Antibody variants against a putative chaperone

The target was a putative chaperone: MGVLQGLTAMYAITIYYDGTRNFQNIRPEYVEPVKKLAGEEYEDTTILNALNKKYITQQEFDETMAYKEAAAAQPQA

The starting antibody Fv, numbered sequentially along each chain (H: heavy, L: light, target residues unprefixed), was: VH: QVQLVQSGAEVKKPGASVKVSCKASGYDLAELIIHWVRQAPGQGLEWMGYIKADANMIKYNEKFRGKATMTSDTSASTAYMELSSLRSDDTAVYYCARLVTNAPQEDYWGQGTTVTVSS VL: DIVMTQSPSTLSASVGDRVTITCKASQDIEEELAWYQQKPGKAPKLLISDASSLQSGVPSRFSGSGSGTEFTLTISSLQPDDFATYFCQQASTLKITFGQGTKLEIK

This is the structural model for those sequences.
């Protein structure tokens, strides 16, 4: 049972944009893929807004930003 | 109590356009993802797309790309859907809704707007 | 696109009956399935999310089960208020799809 790409994207929207889900009510195997997707694809302001609205915790915010920083450090070939 | 209140029924001729409104009250529209769903007479539900106004995030069901245009006005707490180049098979009830994926979150649906396209 | 197929299309039953409605997905959607009830002239109402999670205020005679591609909605003892059309809906992708509906009629 692997992670579904579409569901990862749906969870990311429902957590970071909508706040109708959180990292405690999705299956554990999606937690890191969702943070990674959000870090790589979402604007800083989107992720910060999710923290300010308490959709995510400070630790979850920091982990998401770590994925964003890692993606930004990868030079294009 | 969150409410989504839609504009009234419309009767249009083929080729015209119509703009359906969906006003949110009891909640900030900017905090909602608003979905649009249609239901043709005697048929099932068909998802048309969603809009998140404060994120400038819009997703269309490809079937309705070019037919439907979703917009919003957060200062008026209102989402809009415009249908262009109406045909008789666009006759349907159009709903705006806040759809949810998990309990205990509650969905909210507008009352529906009947659009009738006839010559 | 993920196609949701409901069966039966119409179901006739009596008050007190146990009824089961099936929804099949064209691909694995895990547990990302919702059930809605719709009465004539009204908007749909969410009954069950995540395949089996009952919404607040929904009678306990409603239950849902399933995962992957096959899901069921069960009403354990049918009441007069339960005669309606029922839809399943998947949200395992950004493109949401609904089943075609099951009309539950009084026998």
């Amino acid at each position: 049972m692997g992670v579904l790409q579409g569901l990862t994207a749906m969870y990311a929207i429902t957590i970071y944009y909508d706040g109708t889900r959180n990292f405690q009510n999705i299956r554990p195997e999606y937690v890191e893929p969702v943070k990674k997707l959000a870090g790589e694809e979402y604007e800083d302001t989107t992720i910060l807004n999710a923290l300010n609205k308490k959709y995510i915790t400070q630790q979850e915010f920091d982990e998401t930003m770590a994925y964003k920083e890692a993606a930004a450090a990868q030079p294009q070939a | 109590q969150v409410q989504l209140v839609q504009s009234g029924a419309e009767v249009k001729k083929p080729g015209a356009s119509v703009k359906v409104s969906c006003k949110a009250s009891g909640y900030d529209l900017a905090e909602l993802i608003i979905h649009w769903v249609r239901q043709a007479p005697g048929q099932g539900l068909e998802w048309m797309g969603y809009i998140k106004a404060d994120a400038n995030m819009i997703k269309y069901n490809e079937k309705f790309r070019g037919k439907a245009t979703m917009t919003s006005d957060t200062s008026a707490s209102t989402a809009y859907m415009e249908l262009s180049s109406l045909r008789s098979d666009d006759t349907a009830v159009y709903y705006c809704a806040r759809l949810v994926t998990n309990a205990p979150q509650e969905d909210y649906w507008g009352q529906g707007t009947t659009v009738t396209v006839s010559s | 696109d993920i196609v949701m197929t409901q069966s039966p299309s119409t179901l006739s039953a009596s008050v007190g009956d146990r009824v089961t409605i099936t929804c099949k997905a064209s691909q694995d959607i895990e547990e990302e399935l919702a059930w809605y009830q719709q009465k004539p002239g009204k908007a749909p109402k969410l009954l069950i999310s995540d395949a089996s999670s009952l919404q607040s205020g929904v009678p306990s005679r409603f239950s849902g089960s399933g995962s992957g591609t096959e899901f069921t909605l069960t009403i354990s003892s049918l009441q007069p208020d339960d005669f309606a059309t029922y839809f399943c809906q998947q949200a395992s992708t950004l493109k949401i799809t609904f089943g075609q509906g099951t009309k539950l009629e009084i026998k």

All structures and shifts in binding described here were computed, not measured.

Leucine in place of L:Ser92, in CDR-L3, greatly reduced predicted binding. The serine had made a backbone-to-backbone hydrogen bond with Leu7, and the variant could not be placed reliably. A bulkier side chain may have kept the backbones apart.

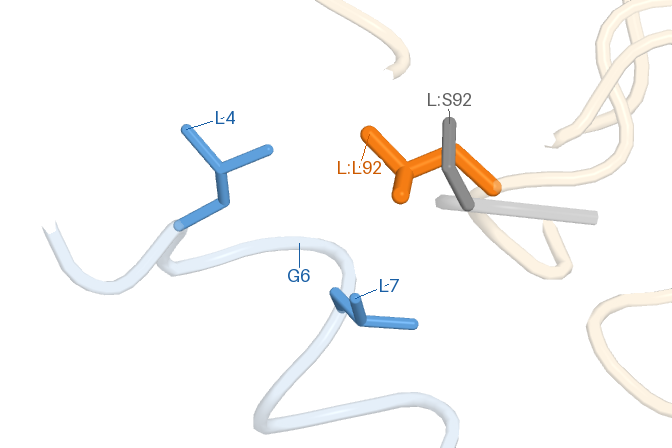
Leucine (orange) in place of L:Ser92 (gray), with target residues Leu4, Gly6 and Leu7 (blue). The close-ups each come from a single predicted structure, whose polar contacts are dashed; the discussion ignores those that don't recur across predictions.

With asparagine in place of H:Glu31, in CDR-H1, predicted affinity fell. The glutamate had rested against Lys53, so losing a negative charge beside that lysine was a plausible cause, although the asparagine's position was uncertain.

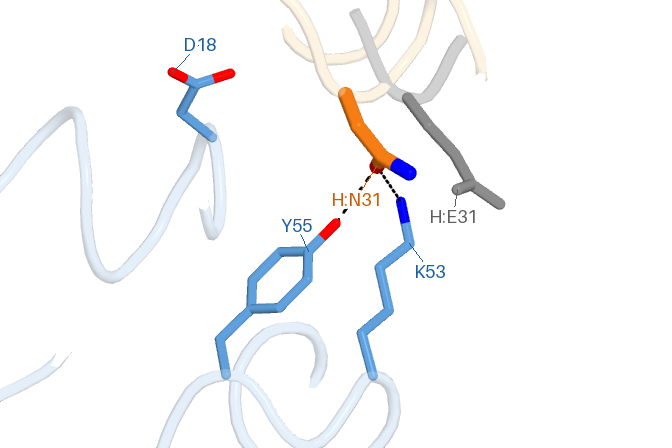
Asparagine in place of H:Glu31, with Asp18, Lys53 and Tyr55.

Isoleucine in place of L:Thr93, in CDR-L3, came out behind in the prediction. The threonine had only grazed Gly6 and Met10, and the variant gave no dependable structure, so the contacts left the loss unexplained.

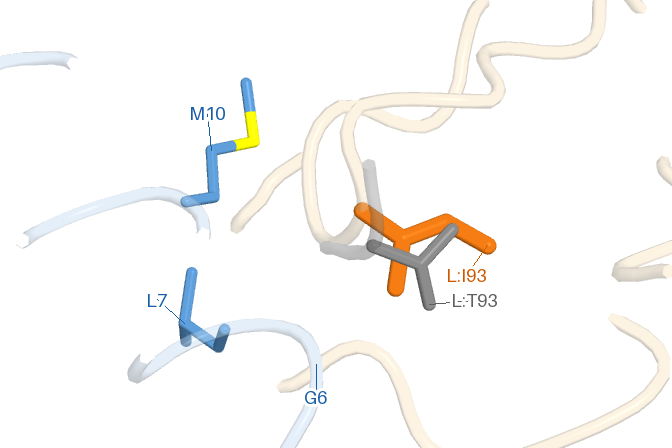
Isoleucine in place of L:Thr93, with Gly6, Leu7 and Met10.

Threonine in place of H:Asn102, in CDR-H3, left predicted binding about unchanged and was not kept. It lay against Arg21 as the asparagine had, but lacked the hydrogen bond to the Thr20 backbone, suggesting that this bond contributed little.

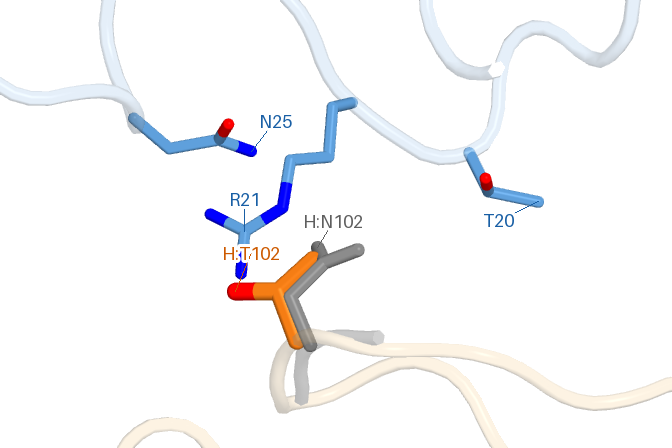
Threonine in place of H:Asn102, with Thr20, Arg21 and Asn25.

Tyrosine in place of L:Ser92 was expected to give a much weaker binder. How it sat was unclear, as was the fate of the backbone bond to Leu7. Together with the leucine result, this suggested little room for a large side chain here.

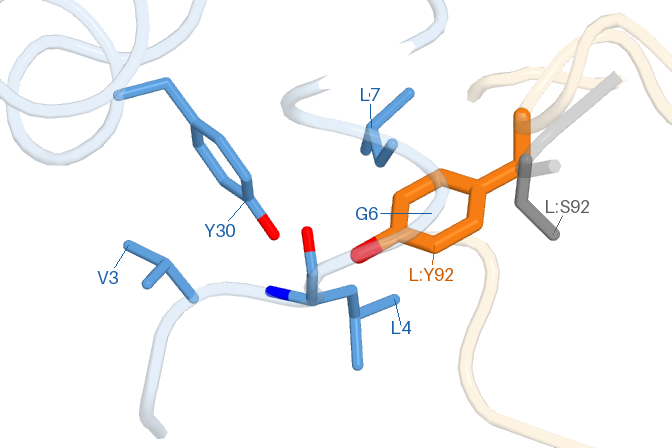
Tyrosine in place of L:Ser92, overlaid on the parent's pose, with Val3, Leu4, Gly6, Leu7 and Tyr30.

With aspartate in place of H:Thr101, in CDR-H3, predicted affinity fell steeply. The threonine had hydrogen-bonded to Arg21 through both backbone and side chain, while the variant's arrangement was unresolved. Arg21 already formed salt bridges with L:Glu32 and L:Asp50, so another acid may have crowded like charges together.

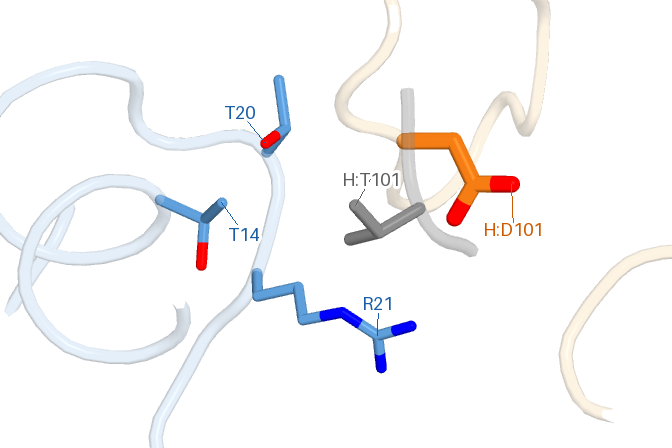
Aspartate in place of H:Thr101, with Thr14, Thr20 and Arg21.

Tyrosine in place of H:Asp54, in CDR-H2, made predicted binding far weaker. The change removed the charge that had formed a salt bridge with Lys53, but without a trustworthy structure, that loss could not be separated from a poor fit of the ring.

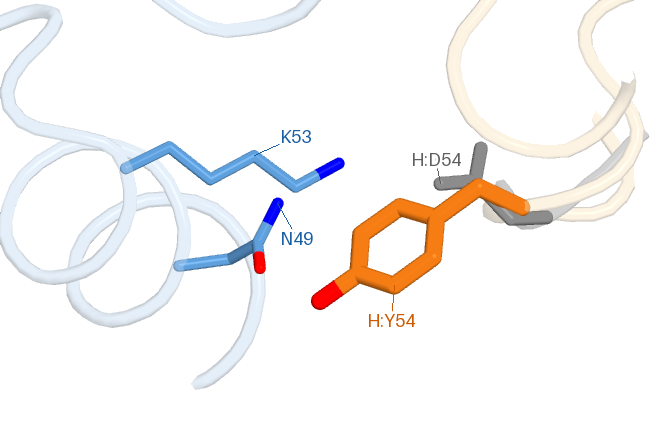
Tyrosine in place of H:Asp54, overlaid on the parent's pose, with Asn49 and Lys53.

Arginine in place of H:Ala55, in CDR-H2, came out roughly level in the prediction. It kept the contact with Tyr17 and added a hydrogen bond to Thr46. Elsewhere, L:Glu31 gained a salt bridge with Arg27, while H:Asn102 lost its bond to Thr20. The starting design remained the parent sequence.

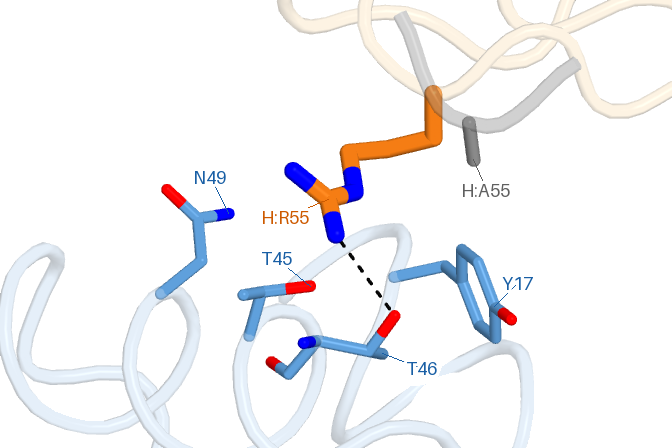
Arginine in place of H:Ala55, with Tyr17, Thr45, Thr46 and Asn49.

Arginine in place of H:Ile33, in CDR-H1, improved predicted binding. A nonpolar contact with Asp18 became a salt bridge, and H:Lys52 also paired with Asp18, no longer sitting close to the like-charged Lys53. Matching the acid's charge apparently outweighed losing the H:Thr101 backbone bond and the H:Asn102 contact with Arg21. This variant became the parent sequence.

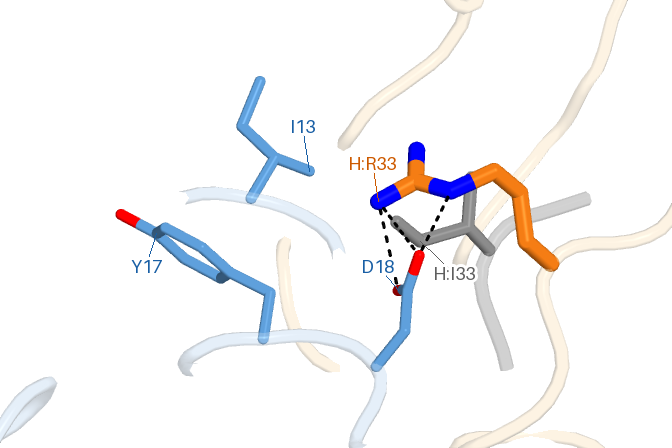
Arginine in place of H:Ile33, with Ile13, Tyr17 and Asp18.

Glycine in place of H:Arg33 sharply reduced predicted binding. Glycine hardly reached Asp18, which lost its salt bridges to both this position and H:Lys52, and H:Val100 came away from Thr20. A new hydrogen bond from H:Tyr50 to Asp18 seemed a poor substitute for charge pairing.

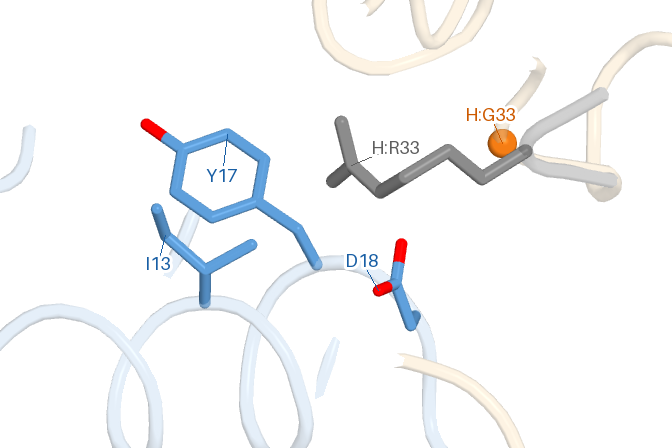
Glycine in place of H:Arg33, with Ile13, Tyr17 and Asp18.

With arginine in place of H:Lys52, in CDR-H2, predicted binding was weaker. The salt bridge to Asp18 and hydrogen bond to the Tyr17 backbone survived, but close packing against both residues did not, and the charge now lay near Lys53. The slimmer lysine probably fitted better, with less repulsion.

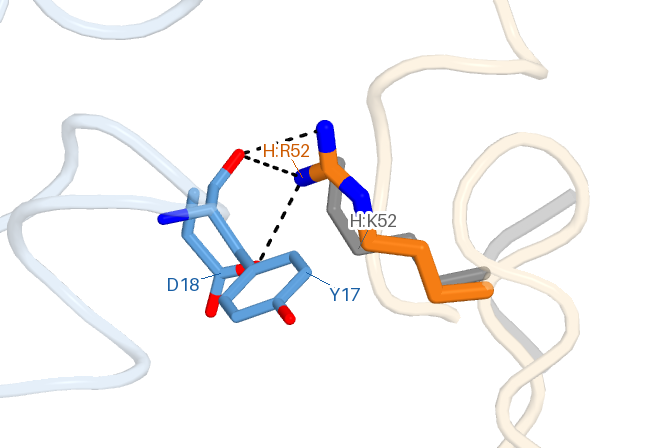
Arginine in place of H:Lys52, with Tyr17 and Asp18.

Histidine in place of H:Arg33 came out far behind in the prediction. Shorter and mostly neutral, it touched Asp18 and hydrogen-bonded to it without forming a salt bridge. H:Lys52 also lost its packing against Tyr17, H:Val100 its contact with Thr20, and H:Thr101 its bond to Arg21. Both reach and charge appeared to matter here.

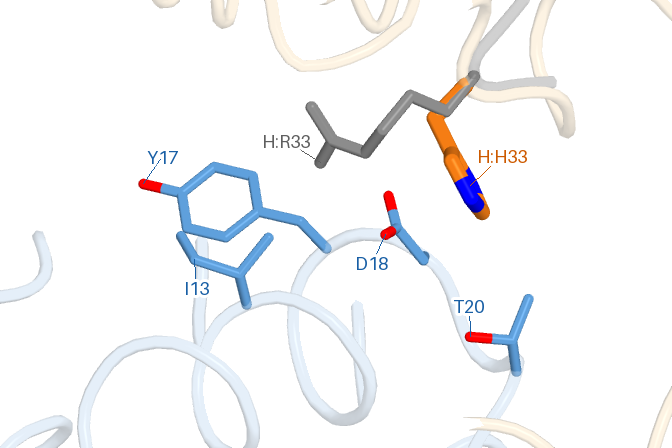
Histidine in place of H:Arg33, with Ile13, Tyr17, Asp18 and Thr20.

Tryptophan in place of H:Asp54 left predicted affinity about the same and was not adopted. Packing against Tyr17 and Asn49 may have offset the lost salt bridge to Lys53. Tyrosine had fared much worse here, but in a different parent sequence, so the two rings were not directly comparable.

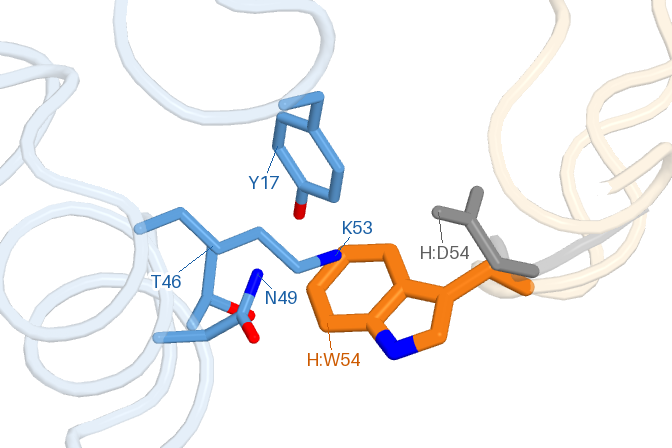
Tryptophan in place of H:Asp54, with Tyr17, Thr46, Asn49 and Lys53.

With glutamine in place of H:Met57, in CDR-H2, predicted binding was essentially unchanged. Both side chains leaned on Tyr17, suggesting that a polar residue of similar length could serve. H:Asn102 regained contact with Arg21 as H:Thr101 lost its bond there. The methionine stayed.

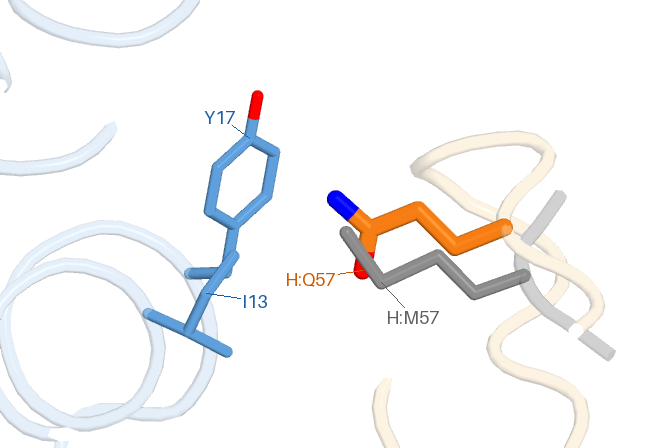
Glutamine in place of H:Met57, with Ile13 and Tyr17.

Alanine in place of H:Val100, in CDR-H3, came out about even in the prediction and was set aside. The valine's contact with Thr20 disappeared, as did the H:Thr101 hydrogen bond to Arg21, so neither seemed essential in this parent sequence.

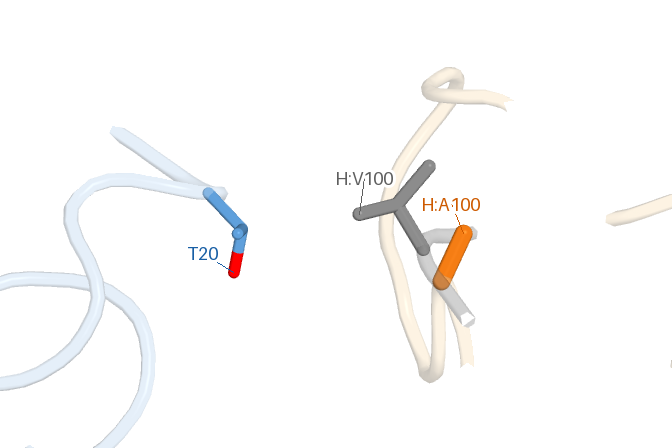
Alanine in place of H:Val100, with Thr20.

With aspartate in place of H:Pro104, in CDR-H3, predicted affinity rose. The proline had made no lasting contact with the target, whereas the aspartate hydrogen-bonded to Asn25. H:Thr101 recovered its backbone bond to Arg21 and H:Val100 left Thr20, so removing the rigid proline may also have let the loop resettle. The change was carried forward alongside H:Arg33.

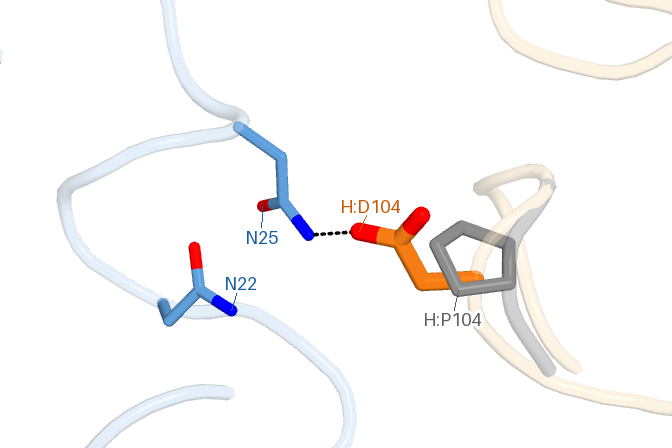
Aspartate in place of H:Pro104, with Asn22 and Asn25.

Phenylalanine in place of L:Thr93 made predicted binding much stronger and was kept. Where threonine had merely brushed Met10, phenylalanine lay against Gln5, Gly6 and Ala9 and made a backbone-to-backbone hydrogen bond with Gly6. H:Thr101 and L:Glu32 gained contact with Met10, and L:Asp28 with Leu4, although the H:Asp104 bond to Asn25 and a salt bridge from L:Glu31 to Arg27 were lost. The small Gly6 and Ala9 probably left a stretch of helix that a flat ring could cover better than the branched isoleucine tried earlier.

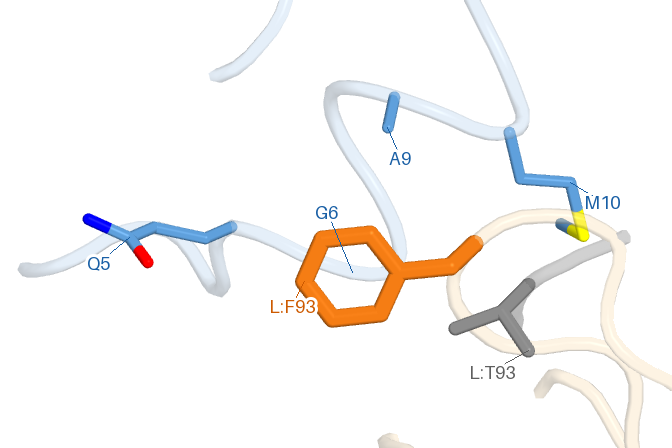
Phenylalanine in place of L:Thr93, the parent overlaid on the new pose, with Gln5, Gly6, Ala9 and Met10.

The best design overall combined H:Arg33, H:Asp104 and L:Phe93, and was expected to be a far stronger binder than the starting antibody, with a confidently modelled interface. Its sequence was: VH: QVQLVQSGAEVKKPGASVKVSCKASGYDLAELRIHWVRQAPGQGLEWMGYIKADANMIKYNEKFRGKATMTSDTSASTAYMELSSLRSDDTAVYYCARLVTNADQEDYWGQGTTVTVSS VL: DIVMTQSPSTLSASVGDRVTITCKASQDIEEELAWYQQKPGKAPKLLISDASSLQSGVPSRFSGSGSGTEFTLTISSLQPDDFATYFCQQASFLKITFGQGTKLEIK

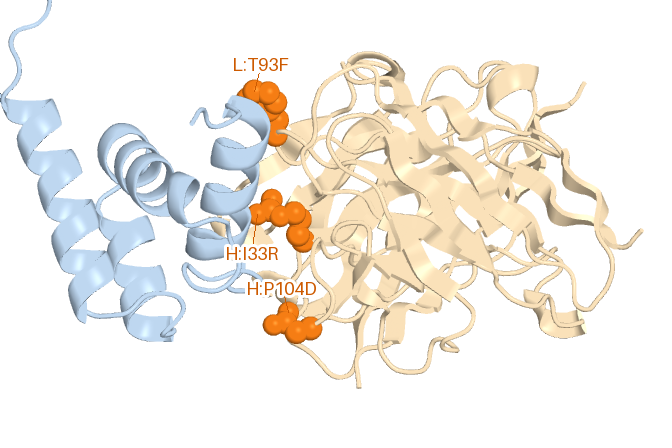
The whole final complex, with the target pale blue, the binder pale orange and the side chains that differ from the start as orange spheres.

Against this target, the predictions favored an aromatic ring, L:Phe93, over the helix at Gly6 and Ala9, with the small L:Ser92 beside it. They favored positive charge around Asp18, specifically H:Arg33 and H:Lys52, and an acid, H:Glu31, facing Lys53. In CDR-H3 they preferred the neutral, polar H:Thr101 at Arg21, and H:Asp104 over proline, even though its bond to Asn25 did not persist. L:Glu30 paired with Arg27, and L:Glu32 and L:Asp50 with Arg21, in both the starting and final models, but these acids were never varied.

The predictions tolerated the changes tried at H:Ala55, H:Met57, H:Val100 and H:Asn102, and were mixed on rings in place of H:Asp54. They argued against bulk at L:Ser92, isoleucine beside it, an acid replacing H:Thr101, asparagine replacing H:Glu31, arginine replacing H:Lys52, and short or uncharged side chains in place of H:Arg33.